# Reading an antibody interface one substitution at a time: tetratricopeptide repeat protein from *Rotaria sordida*

Target, numbered from its first residue: MMYFNLARLYYRQENWTTALQIFQKSLNMVFEQDQQHPQLAEICNCLGLTYAHRKDCLKAEHYHRLDVEGAEKILPYDHPDLQRYQYQLEITLLQLNRIGIQHS

Starting antibody, each chain numbered sequentially from its own first residue: VH: EVQLQQSGPELVKPGASVKISCKASGYTFTSHNMNWVKQSHGKSLEWIGDIDPEDGETSYNQKFKARATLTVDKSSSTAYMELRSLTSEDSAVYYCVKSYQIFGDITILHVWGTGTTVTVSS VL: DIVMTQSPASLAVSLGQRATISCRASKSPPGSKPLYIHWYQQKPGQPPKLLIYLTLMLKSGVPVRFSGSGSGTDFTLNIHPVEEEDVATYYCQHGDDSLVTFGSGTKLEIK

A model of the two together, with the target as the first chain:
Amino acid sequence: MMYFNLARLYYRQENWTTALQIFQKSLNMVFEQDQQHPQLAEICNCLGLTYAHRKDCLKAEHYHRLDVEGAEKILPYDHPDLQRYQYQLEITLLQLNRIGIQHS
Amino acid sequence: EVQLQQSGPELVKPGASVKISCKASGYTFTSHNMNWVKQSHGKSLEWIGDIDPEDGETSYNQKFKARATLTVDKSSSTAYMELRSLTSEDSAVYYCVKSYQIFGDITILHVWGTGTTVTVSS
Amino acid sequence: DIVMTQSPASLAVSLGQRATISCRASKSPPGSKPLYIHWYQQKPGQPPKLLIYLTLMLKSGVPVRFSGSGSGTDFTLNIHPVEEEDVATYYCQHGDDSLVTFGSGTKLEIK
Repeated sequence: MMYFNLARLYYRQENWTTALQIFQKSLNMVFEQDQQHPQLAEICNCLGLTYAHRKDCLKAEHYHRLDVEGAEKILPYDHPDLQRYQYQLEITLLQLNRIGIQHS
Repeated sequence: EVQLQQSGPELVKPGASVKISCKASGYTFTSHNMNWVKQSHGKSLEWIGDIDPEDGETSYNQKFKARATLTVDKSSSTAYMELRSLTSEDSAVYYCVKSYQIFGDITILHVWGTGTTVTVSS
Repeated sequence: DIVMTQSPASLAVSLGQRATISCRASKSPPGSKPLYIHWYQQKPGQPPKLLIYLTLMLKSGVPVRFSGSGSGTDFTLNIHPVEEEDVATYYCQHGDDSLVTFGSGTKLEIK
């Protein structure tokens, strides 16, 4: 069973802690298996979403920025996935502004 | 399991050249850049450069560019670093390092070789 | 070029206490892009090993008492609680497709 699919199952069950642990393991496997895996962008996106549910907006922003920057290198500028990733980063940045956290 | 096995220690005279080998196993050799790193006095780390094993394209730290040459042999999954015009300041441990390039942009030094000690003695 | 300034150069910490190692970049990348820092552990007589990547991700098999944090140009490696096996030199690293740079290293000792 692929760890990514298992993590999504726990994510749908709103088990954020378990989902996060398994998403992190999935990301580690991509690095350690020596693949520029096409799932890397989606794994980073899922980590960002899961951290947002945990109210850890700084870590959510970290993974959403990594996701957007990476996807911009490999996807056309009008690709639906890139637009989705960019939107999710925007949401995270608005949340950080609302609670008074600044990144520059 | 990724392994990077380096050639044995070298004792050389000033002005000579040295060529160090790094045999890779446990991954597709041509899919990741091979890097070389110098460690002086057991502490200071300096990146020498890297090579893309697929096409032989290299990048060098400017400090080493005039004296270092990185090559690969795809058929044996072996990377080489040659360093010329050696001085005592080149006495160091040299590592080959397999890297990841995340999204082509972020370099992470994933797996380090066994190290090769080079001693330049007068 | 981005220069990584690492501090302290050496650190002595009692068992069970917290070790904090800092790494500072001389500038941000162009275009307000974030920096990503990677951390390496080198035990005596061994090659360095990747410990933390992308600022905060623990490599497989690294104990959770290691953690990384930071943003902008200021980054931190924390070890809590410190154990005897943590005696090593720690390095931060930044790199892109053209240049890789390291911090000067922090030697951690127990006492």

The structures here, and every verdict on whether binding rises or falls, are computed predictions that no experiment has confirmed.

## Heavy-chain I102L / light-chain L54Y

Is the predicted binding of the antibody to the target lower or higher after I102L in the heavy chain and L54Y in the light chain? Lower, and by a large margin, so the parent sequence stays as it is.

In the parent, heavy-chain Ile102 packs against the target's Phe31 and Leu40. Light-chain Leu54 rests on the target's Leu66, while its backbone hydrogen-bonds to His62. For the mutant, the prediction finds no dependable placement of the antibody, so there are no new contacts to read. Ile to Leu is a mild change and Leu to Tyr a bulky one, so size at position 54 may be the problem, but this pair cannot separate the two.

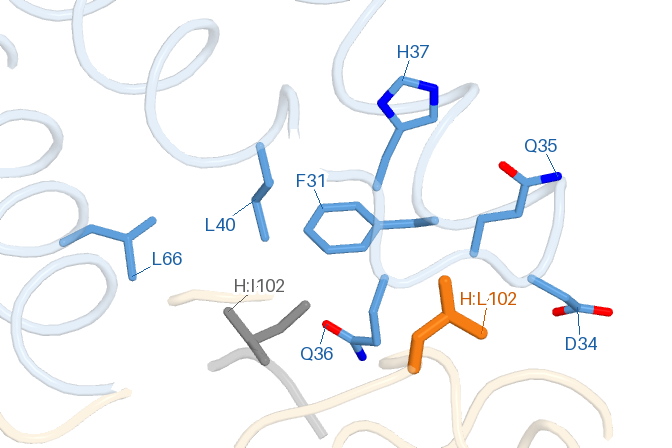
Heavy-chain I102L, with the old side chain in gray, the new one in orange and the target's Phe31, Asp34, Gln35, Gln36, His37, Leu40 and Leu66 in blue. The close-ups each come from a single predicted structure, whose polar contacts are dashed; the text counts only contacts that most of the models share.

## Light-chain Y36W/L54W

What about two tryptophans in the light chain, Y36W and L54W: worth it? Probably not; binding is predicted to fall steeply, and the parent sequence is kept.

Light-chain Tyr36 starts out packed on the target's His62 and Leu66, next to Leu54, which shares Leu66. Both substitutions enlarge side chains that meet the same small patch. The model again loses a reliable docked arrangement. Crowding is a plausible reason, though the two changes are not tested apart here.

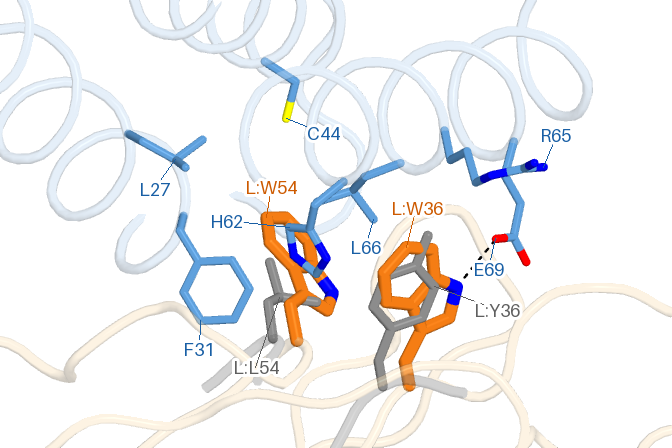
Light-chain Y36W and L54W, with the target's Leu27, Phe31, Cys44, His62, Arg65, Leu66 and Glu69.

## Heavy-chain F103H / light-chain Y53A

How does the mutant carrying heavy-chain F103H and light-chain Y53A compare with the parent sequence? It probably underperforms it, and badly, so neither substitution is carried forward.

Heavy-chain Phe103 covers a largely greasy surface: the target's Leu40, Ala41, Leu66 and Gly70. Light-chain Tyr53 packs on Phe31 and hydrogen-bonds to Asn28. His is more polar than Phe, and Ala removes the Tyr ring altogether. With both changes, no trustworthy interface is predicted. Lost hydrophobic and aromatic cover probably contributes, in shares that remain unknown.

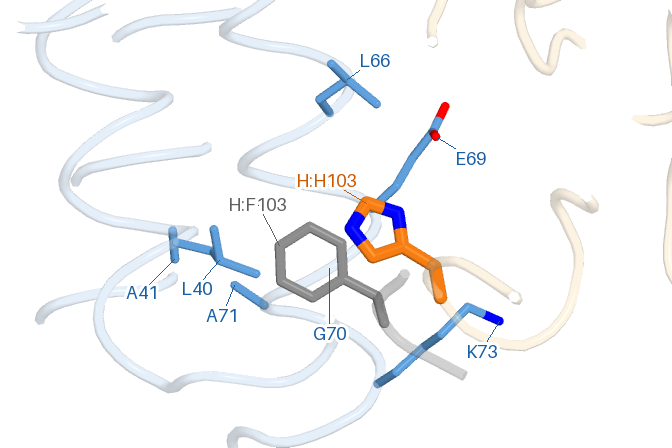
Heavy-chain F103H, with the target's Leu40, Ala41, Leu66, Glu69, Gly70, Ala71 and Lys73.

## Heavy-chain Q101L/D105G

Is predicted binding lower or higher after Q101L and D105G, both in the heavy chain? Much lower, and the parent sequence survives again.

Asp105 forms a salt bridge with the target's Lys73. Gln101 contributes a hydrogen bond to Gln36, but through its backbone, so changing its side chain need not abolish that bond. The mutant has no well-defined pose. Gly has no side chain with which to answer Lys73's positive charge, which may explain part of the fall; the role of Q101L stays open.

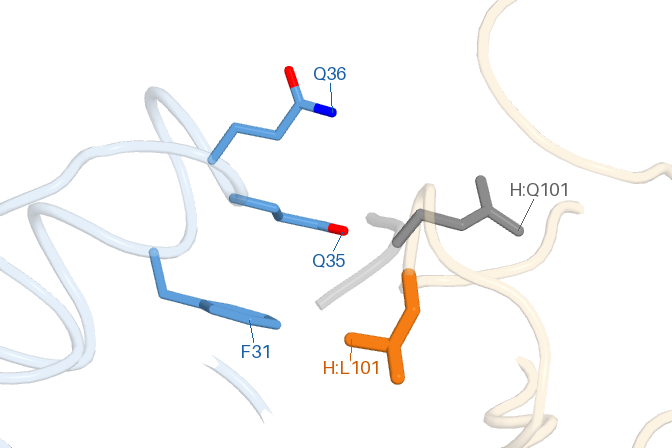
Heavy-chain Q101L, with the target's Phe31, Gln35 and Gln36.

## Light-chain L56R

Thinking about L56R in the light chain: worth it? Probably not; a large drop in binding is predicted, and Leu56 stays.

This substitution stands alone, so the verdict belongs to it. Leu56 packs on the target's His62 and Tyr63. Arg is longer and charged, and with it the predicted complex loses its definition. The likely reason is that a charged side chain is a poor substitute for a compact greasy one against these two rings.

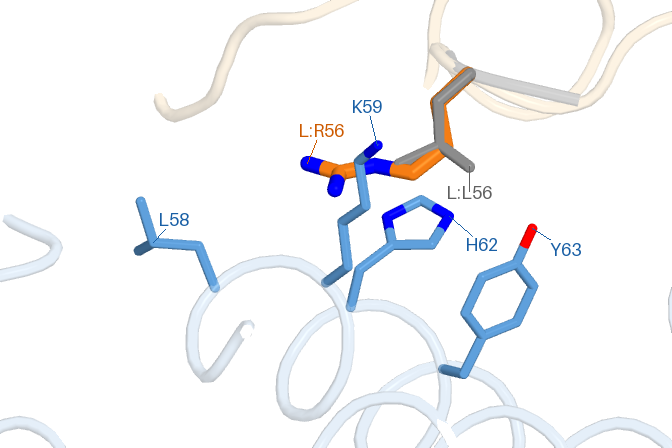
Light-chain L56R, with the target's Leu58, Lys59, His62 and Tyr63.

## Light-chain Y53Q/S60Q

How do Y53Q and S60Q, together in the light chain, measure up to the parent sequence? The mutant probably underperforms it, plainly rather than drastically, and is set aside.

This time there is an interface to inspect. Gln53 still packs on the target's Phe31 but gives up the hydrogen bond to Asn28. Gln60 keeps its backbone bond to Glu32 and loses the other one. The whole antibody also shifts: heavy-chain His32, Lys98 and Tyr100 all lose their contacts with Asp34. Swapping an aromatic ring for a polar chain beside Phe31 may weaken the anchoring, although S60Q could share the blame.

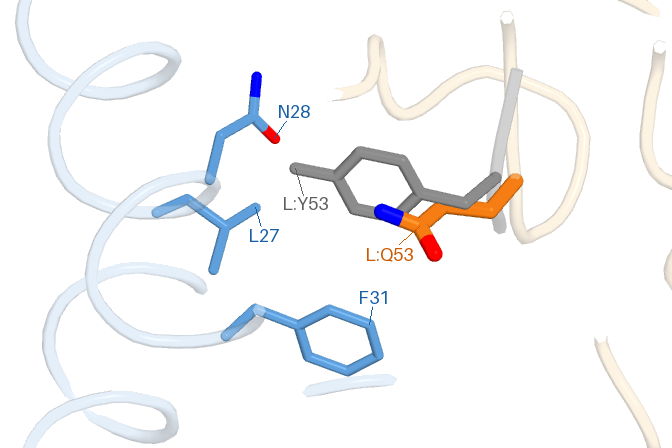
Light-chain Y53Q, with the target's Leu27, Asn28 and Phe31.

## Light-chain L54Y

Is predicted binding lower or higher after L54Y in the light chain, now without a partner? Lower, by a large margin, and Leu54 remains.

This answers part of an earlier question: Tyr at position 54 is enough by itself to cost the model its confident interface. Leu54 packs on the target's Leu66, with its backbone bonded to His62. Tyr probably asks for more room than this spot offers, which also fits the poor showing of the pair containing Trp54. Whether heavy-chain I102L does any harm is still unknown.

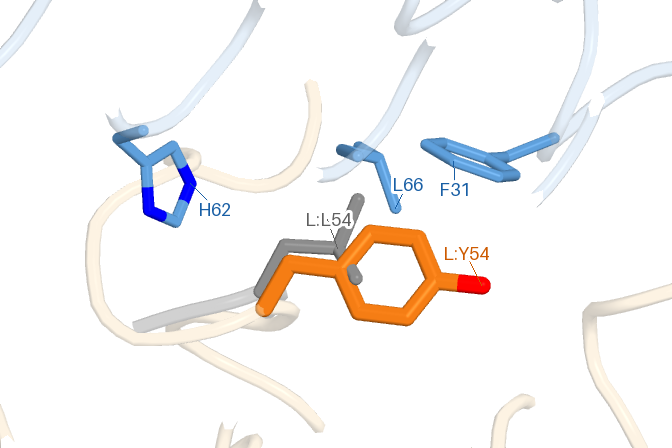
Light-chain L54Y, with the target's Phe31, His62 and Leu66.

## Heavy-chain Y100F

Removing one hydroxyl, by Y100F in the heavy chain: worth it? Probably, yes. A gain in binding is predicted, and this mutant becomes the parent sequence.

On paper the trade looks unfavorable. Tyr100 packs on the target's Phe31 and Asp34, and its side chain hydrogen-bonds to the backbone of Gln35. Phe100 keeps Phe31, turns to Glu32 and loses that bond. Elsewhere, heavy-chain Lys98 loses its salt bridge with Asp34, while heavy-chain Phe103 gains Glu69 and light-chain Met57 gains Phe31. The contacts alone do not account for the gain; perhaps the less polar ring is simply easier to bury.

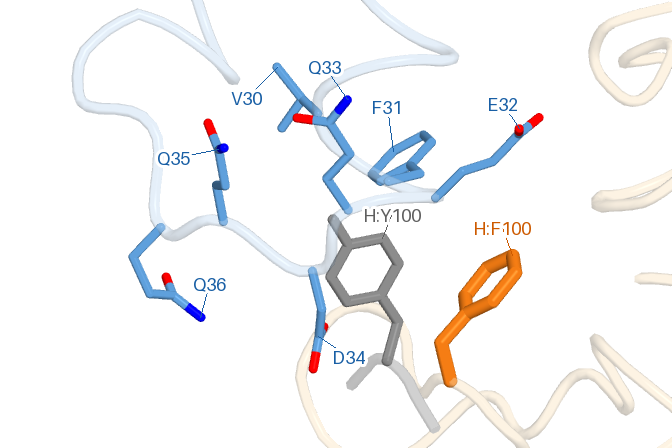
Heavy-chain Y100F, with the target's Val30, Phe31, Glu32, Gln33, Asp34, Gln35 and Gln36.

## Heavy-chain I106P / light-chain P34D

How does the mutant with heavy-chain I106P and light-chain P34D compare with the new parent? It probably underperforms it by a wide margin, so both positions revert.

Neither residue does much beforehand: Ile106 makes only marginal contact with the target's Glu69, and light-chain Pro34 is similarly slight against Arg65 and Glu69. Yet the predicted docking falls apart. Pro restricts the backbone, so it may disturb the heavy-chain loop, but the contacts cannot confirm this or clear Asp34.

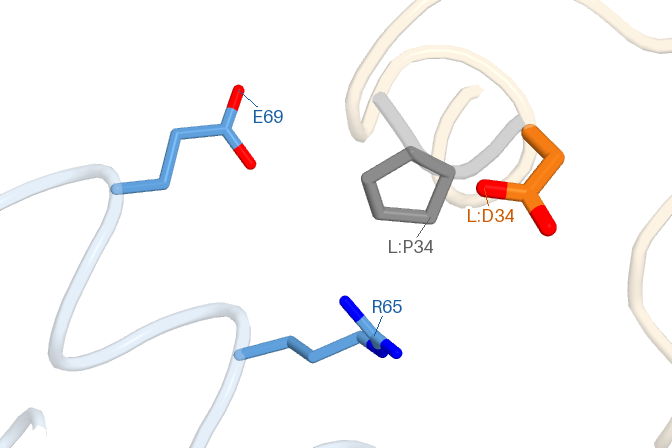
Light-chain P34D, with the target's Arg65 and Glu69.

## Light-chain Y53R/L54Q

Is predicted binding lower or higher after Y53R and L54Q in the light chain? Much lower, and the Phe100 parent stands.

In this parent, Tyr53 packs on the target's Phe31 and Glu32 and hydrogen-bonds to Glu32. Leu54 packs on Phe31 and Leu66, with its backbone bonded to His62. The mutant yields no interpretable interface. Arg could in principle pair with Glu32, so charge offers no easy explanation. Polar Gln among greasy neighbors is a likelier weakness, but the pair leaves that unproven.

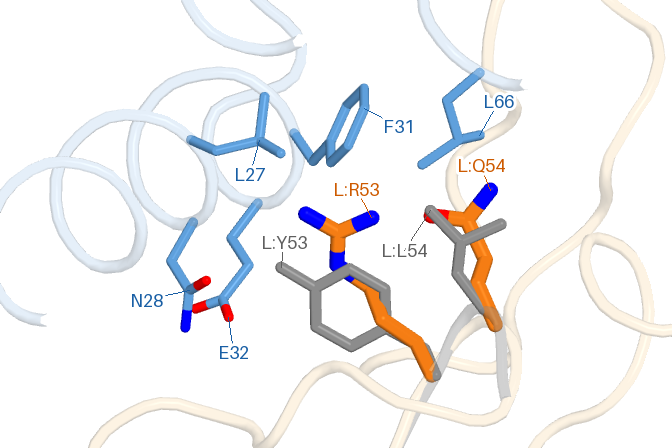
Light-chain Y53R and L54Q, with the target's Leu27, Asn28, Phe31, Glu32 and Leu66.

## Heavy-chain Q101K / light-chain Y53V

Heavy-chain Q101K with light-chain Y53V: worth it? Probably not; binding is predicted to fall, and the parent is unchanged.

Heavy-chain residue 101 has no lasting target contact before or after. Val53 still packs on the target's Phe31 but loses Glu32, both the packing and the hydrogen bond. Light-chain Lys59 gains a salt bridge with that same Glu32, evidently without making up the deficit. Val's smaller, non-aromatic side chain probably covers Phe31 less well, though Lys101 cannot be excluded as a contributor.

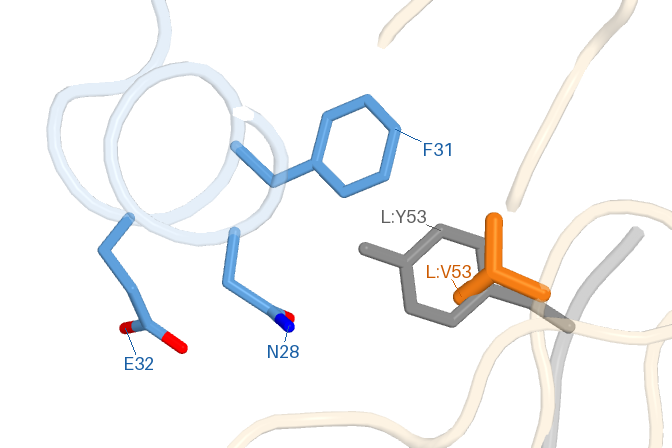
Light-chain Y53V, with the target's Asn28, Phe31 and Glu32.

## Light-chain Y53F

How does Y53F, alone in the light chain, fare against the parent sequence? It probably underperforms it, so Tyr53 stays for now.

The ring survives: Phe53 packs on the target's Leu27, Asn28 and Phe31. What disappears is the hydrogen bond to Glu32. Heavy-chain Phe100 moves from Glu32 to Asp34, and light-chain Tyr36 loses its hydrogen bond to Glu69. The missing polar partner for Glu32 is a reasonable suspect. So the same Tyr-to-Phe change that is favored at heavy-chain 100 is disfavored here.

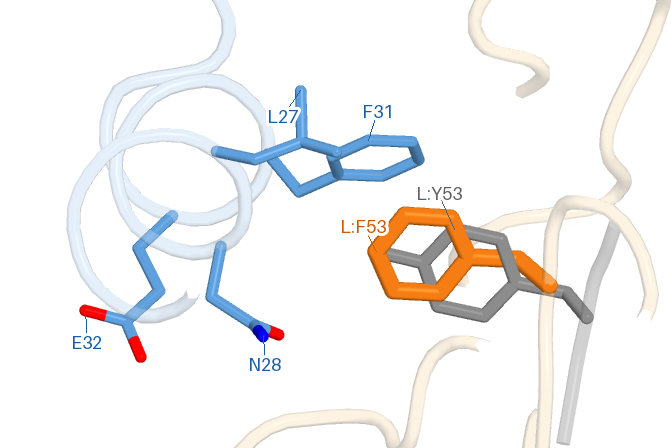
Light-chain Y53F, with the target's Leu27, Asn28, Phe31 and Glu32.

## Light-chain Y36D

Is predicted binding lower or higher after Y36D in the light chain? Lower, by a large margin, and Tyr36 is retained.

Tyr36 packs on the target's His62 and Leu66 and hydrogen-bonds to Glu69. Asp36 manages only a hydrogen bond to His62. Heavy-chain Phe103 loses Glu69 too, and light-chain Met57 loses Phe31. A small acid has no ring to lay over Leu66, which probably explains much of the damage.

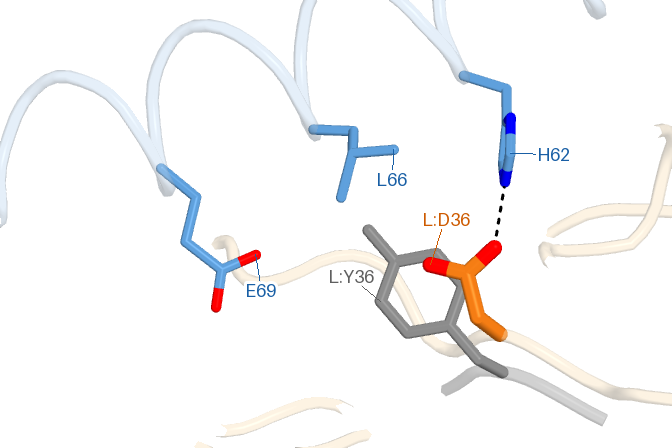
Light-chain Y36D, with the target's His62, Leu66 and Glu69.

## Heavy-chain F100Y/I102P

Restoring Tyr with F100Y and adding I102P, both in the heavy chain: worth it? Probably not; binding is predicted to fall, and Phe100 and Ile102 stay.

Tyr100 packs on the target's Phe31, Glu32 and Gln35, one neighbor more than Phe100 has. Pro102 still packs on Phe31. Light-chain Lys59 even gains a salt bridge with Glu32. Contact lists, then, do not explain the decline. It agrees with the earlier preference for Phe at 100, but Pro102 may be equally responsible.

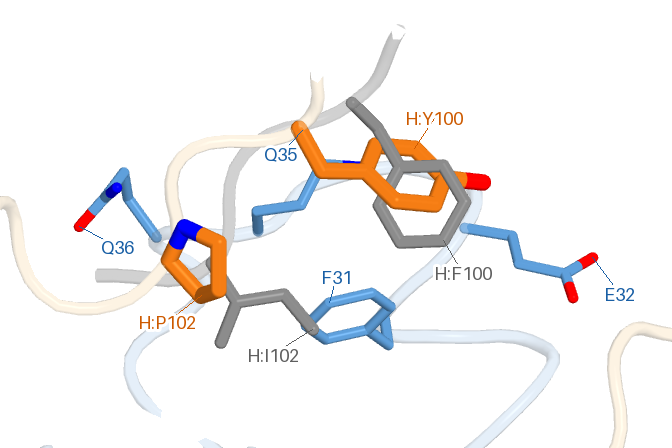
Heavy-chain F100Y and I102P, with the target's Phe31, Glu32, Gln35 and Gln36.

## Heavy-chain H110K / light-chain Y53F

How does heavy-chain H110K, combined with light-chain Y53F, compare with the parent sequence? It probably outperforms it, and both substitutions enter the new parent.

His110 hardly meets the target beforehand. Lys110 packs on Phe31 and Asp34, forms a salt bridge with Asp34, and hydrogen-bonds through its side chain to the backbone of Phe31 and Glu32. Heavy-chain Lys98 regains its own salt bridge with Asp34. Phe53 packs on Asn28 and Phe31. Since Y53F alone is predicted to hurt, Lys110 probably supplies the benefit, by placing positive charge beside an acidic stretch. H110K alone remains untested.

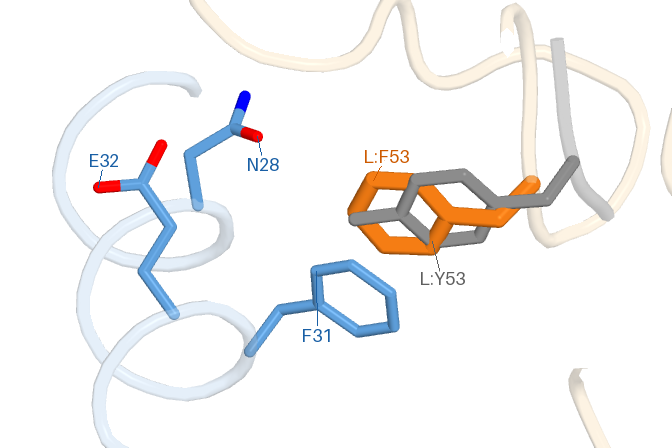
Light-chain Y53F, with the target's Asn28, Phe31 and Glu32.

## Light-chain F53L

Is predicted binding lower or higher after F53L in the light chain? Lower, so Phe53 is kept.

Leu53 still packs on the target's Phe31 but lets go of Asn28. Nearby, light-chain Leu56 loses Lys59, and Met57 exchanges Gln24 and Tyr63 for Asn28. Leu is greasy but not aromatic, and a flat ring probably suits Phe31 better.

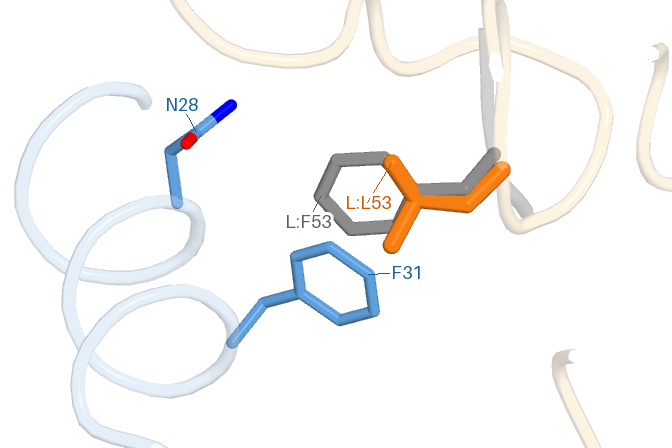
Light-chain F53L, with the target's Asn28 and Phe31.

## Light-chain P34R/K59R

Two arginines in the light chain, P34R and K59R: worth it? Probably, yes. A gain in binding is predicted, and both are carried forward.

Pro34 packs on the target's Arg65 and Glu69. Arg34 keeps Arg65, despite the like charge, adds a salt bridge with Glu61, and bonds to Glu69 through its backbone. Light-chain Arg59 still packs on Phe31, as Lys59 does, and now forms a salt bridge with Glu32. Pairing positive side chains with target acids is the likely source of the gain, though the two contributions are not separated.

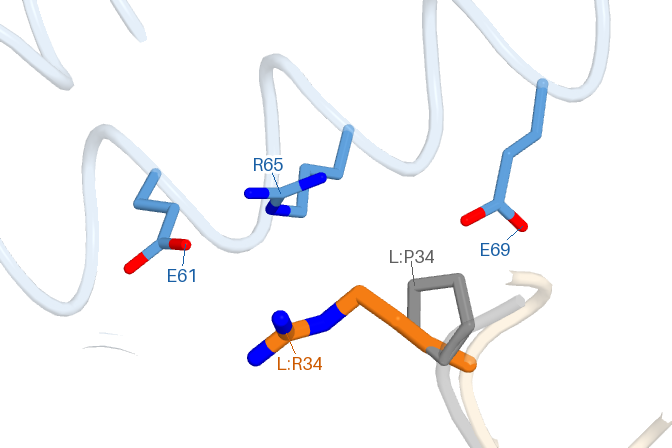
Light-chain P34R, with the target's Glu61, Arg65 and Glu69.

## Where the sequence ends up

This last mutant is the overall best, predicted to bind far better than the starting antibody. It carries heavy-chain Y100F and H110K with light-chain P34R, Y53F and K59R.

Final antibody: VH: EVQLQQSGPELVKPGASVKISCKASGYTFTSHNMNWVKQSHGKSLEWIGDIDPEDGETSYNQKFKARATLTVDKSSSTAYMELRSLTSEDSAVYYCVKSFQIFGDITILKVWGTGTTVTVSS VL: DIVMTQSPASLAVSLGQRATISCRASKSPPGSKRLYIHWYQQKPGQPPKLLIFLTLMLRSGVPVRFSGSGSGTDFTLNIHPVEEEDVATYYCQHGDDSLVTFGSGTKLEIK

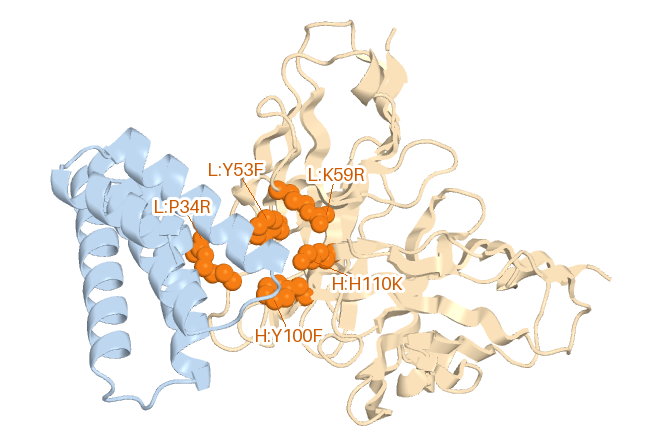
The whole final complex, with the target in pale blue, the antibody in pale orange and the side chains that differ from the start as orange spheres.

## What this target wants from a binder

The predictions favor a greasy, partly aromatic core ringed by positive charge. In the light chain, keep Leu at 54, where Tyr alone is heavily disfavored, and Leu at 56, where Arg is. Tyr36 deserves its place: Asp there is costly. Position 53 wants an aromatic ring over the target's Phe31; Tyr beats Phe in one setting, while Phe is accepted alongside heavy-chain Lys110 and beats Leu there.

In the heavy chain, Phe is favored at 100. Phe103 and Asp105 look worth keeping for their contacts with the Leu40 to Gly70 surface and with Lys73, although their replacements are tested only in pairs.

Around this core, the target's Glu32, Asp34 and Glu61 appear to welcome Lys or Arg, as at heavy-chain 110 and light-chain 34 and 59, with the caution that these changes arrive in company. What to avoid is bulk at light-chain 54, charge at 56, and the loss of the ring at 36 or 53. A longer contact list is no guarantee either: Y100F gives up a hydrogen bond and is still predicted to help.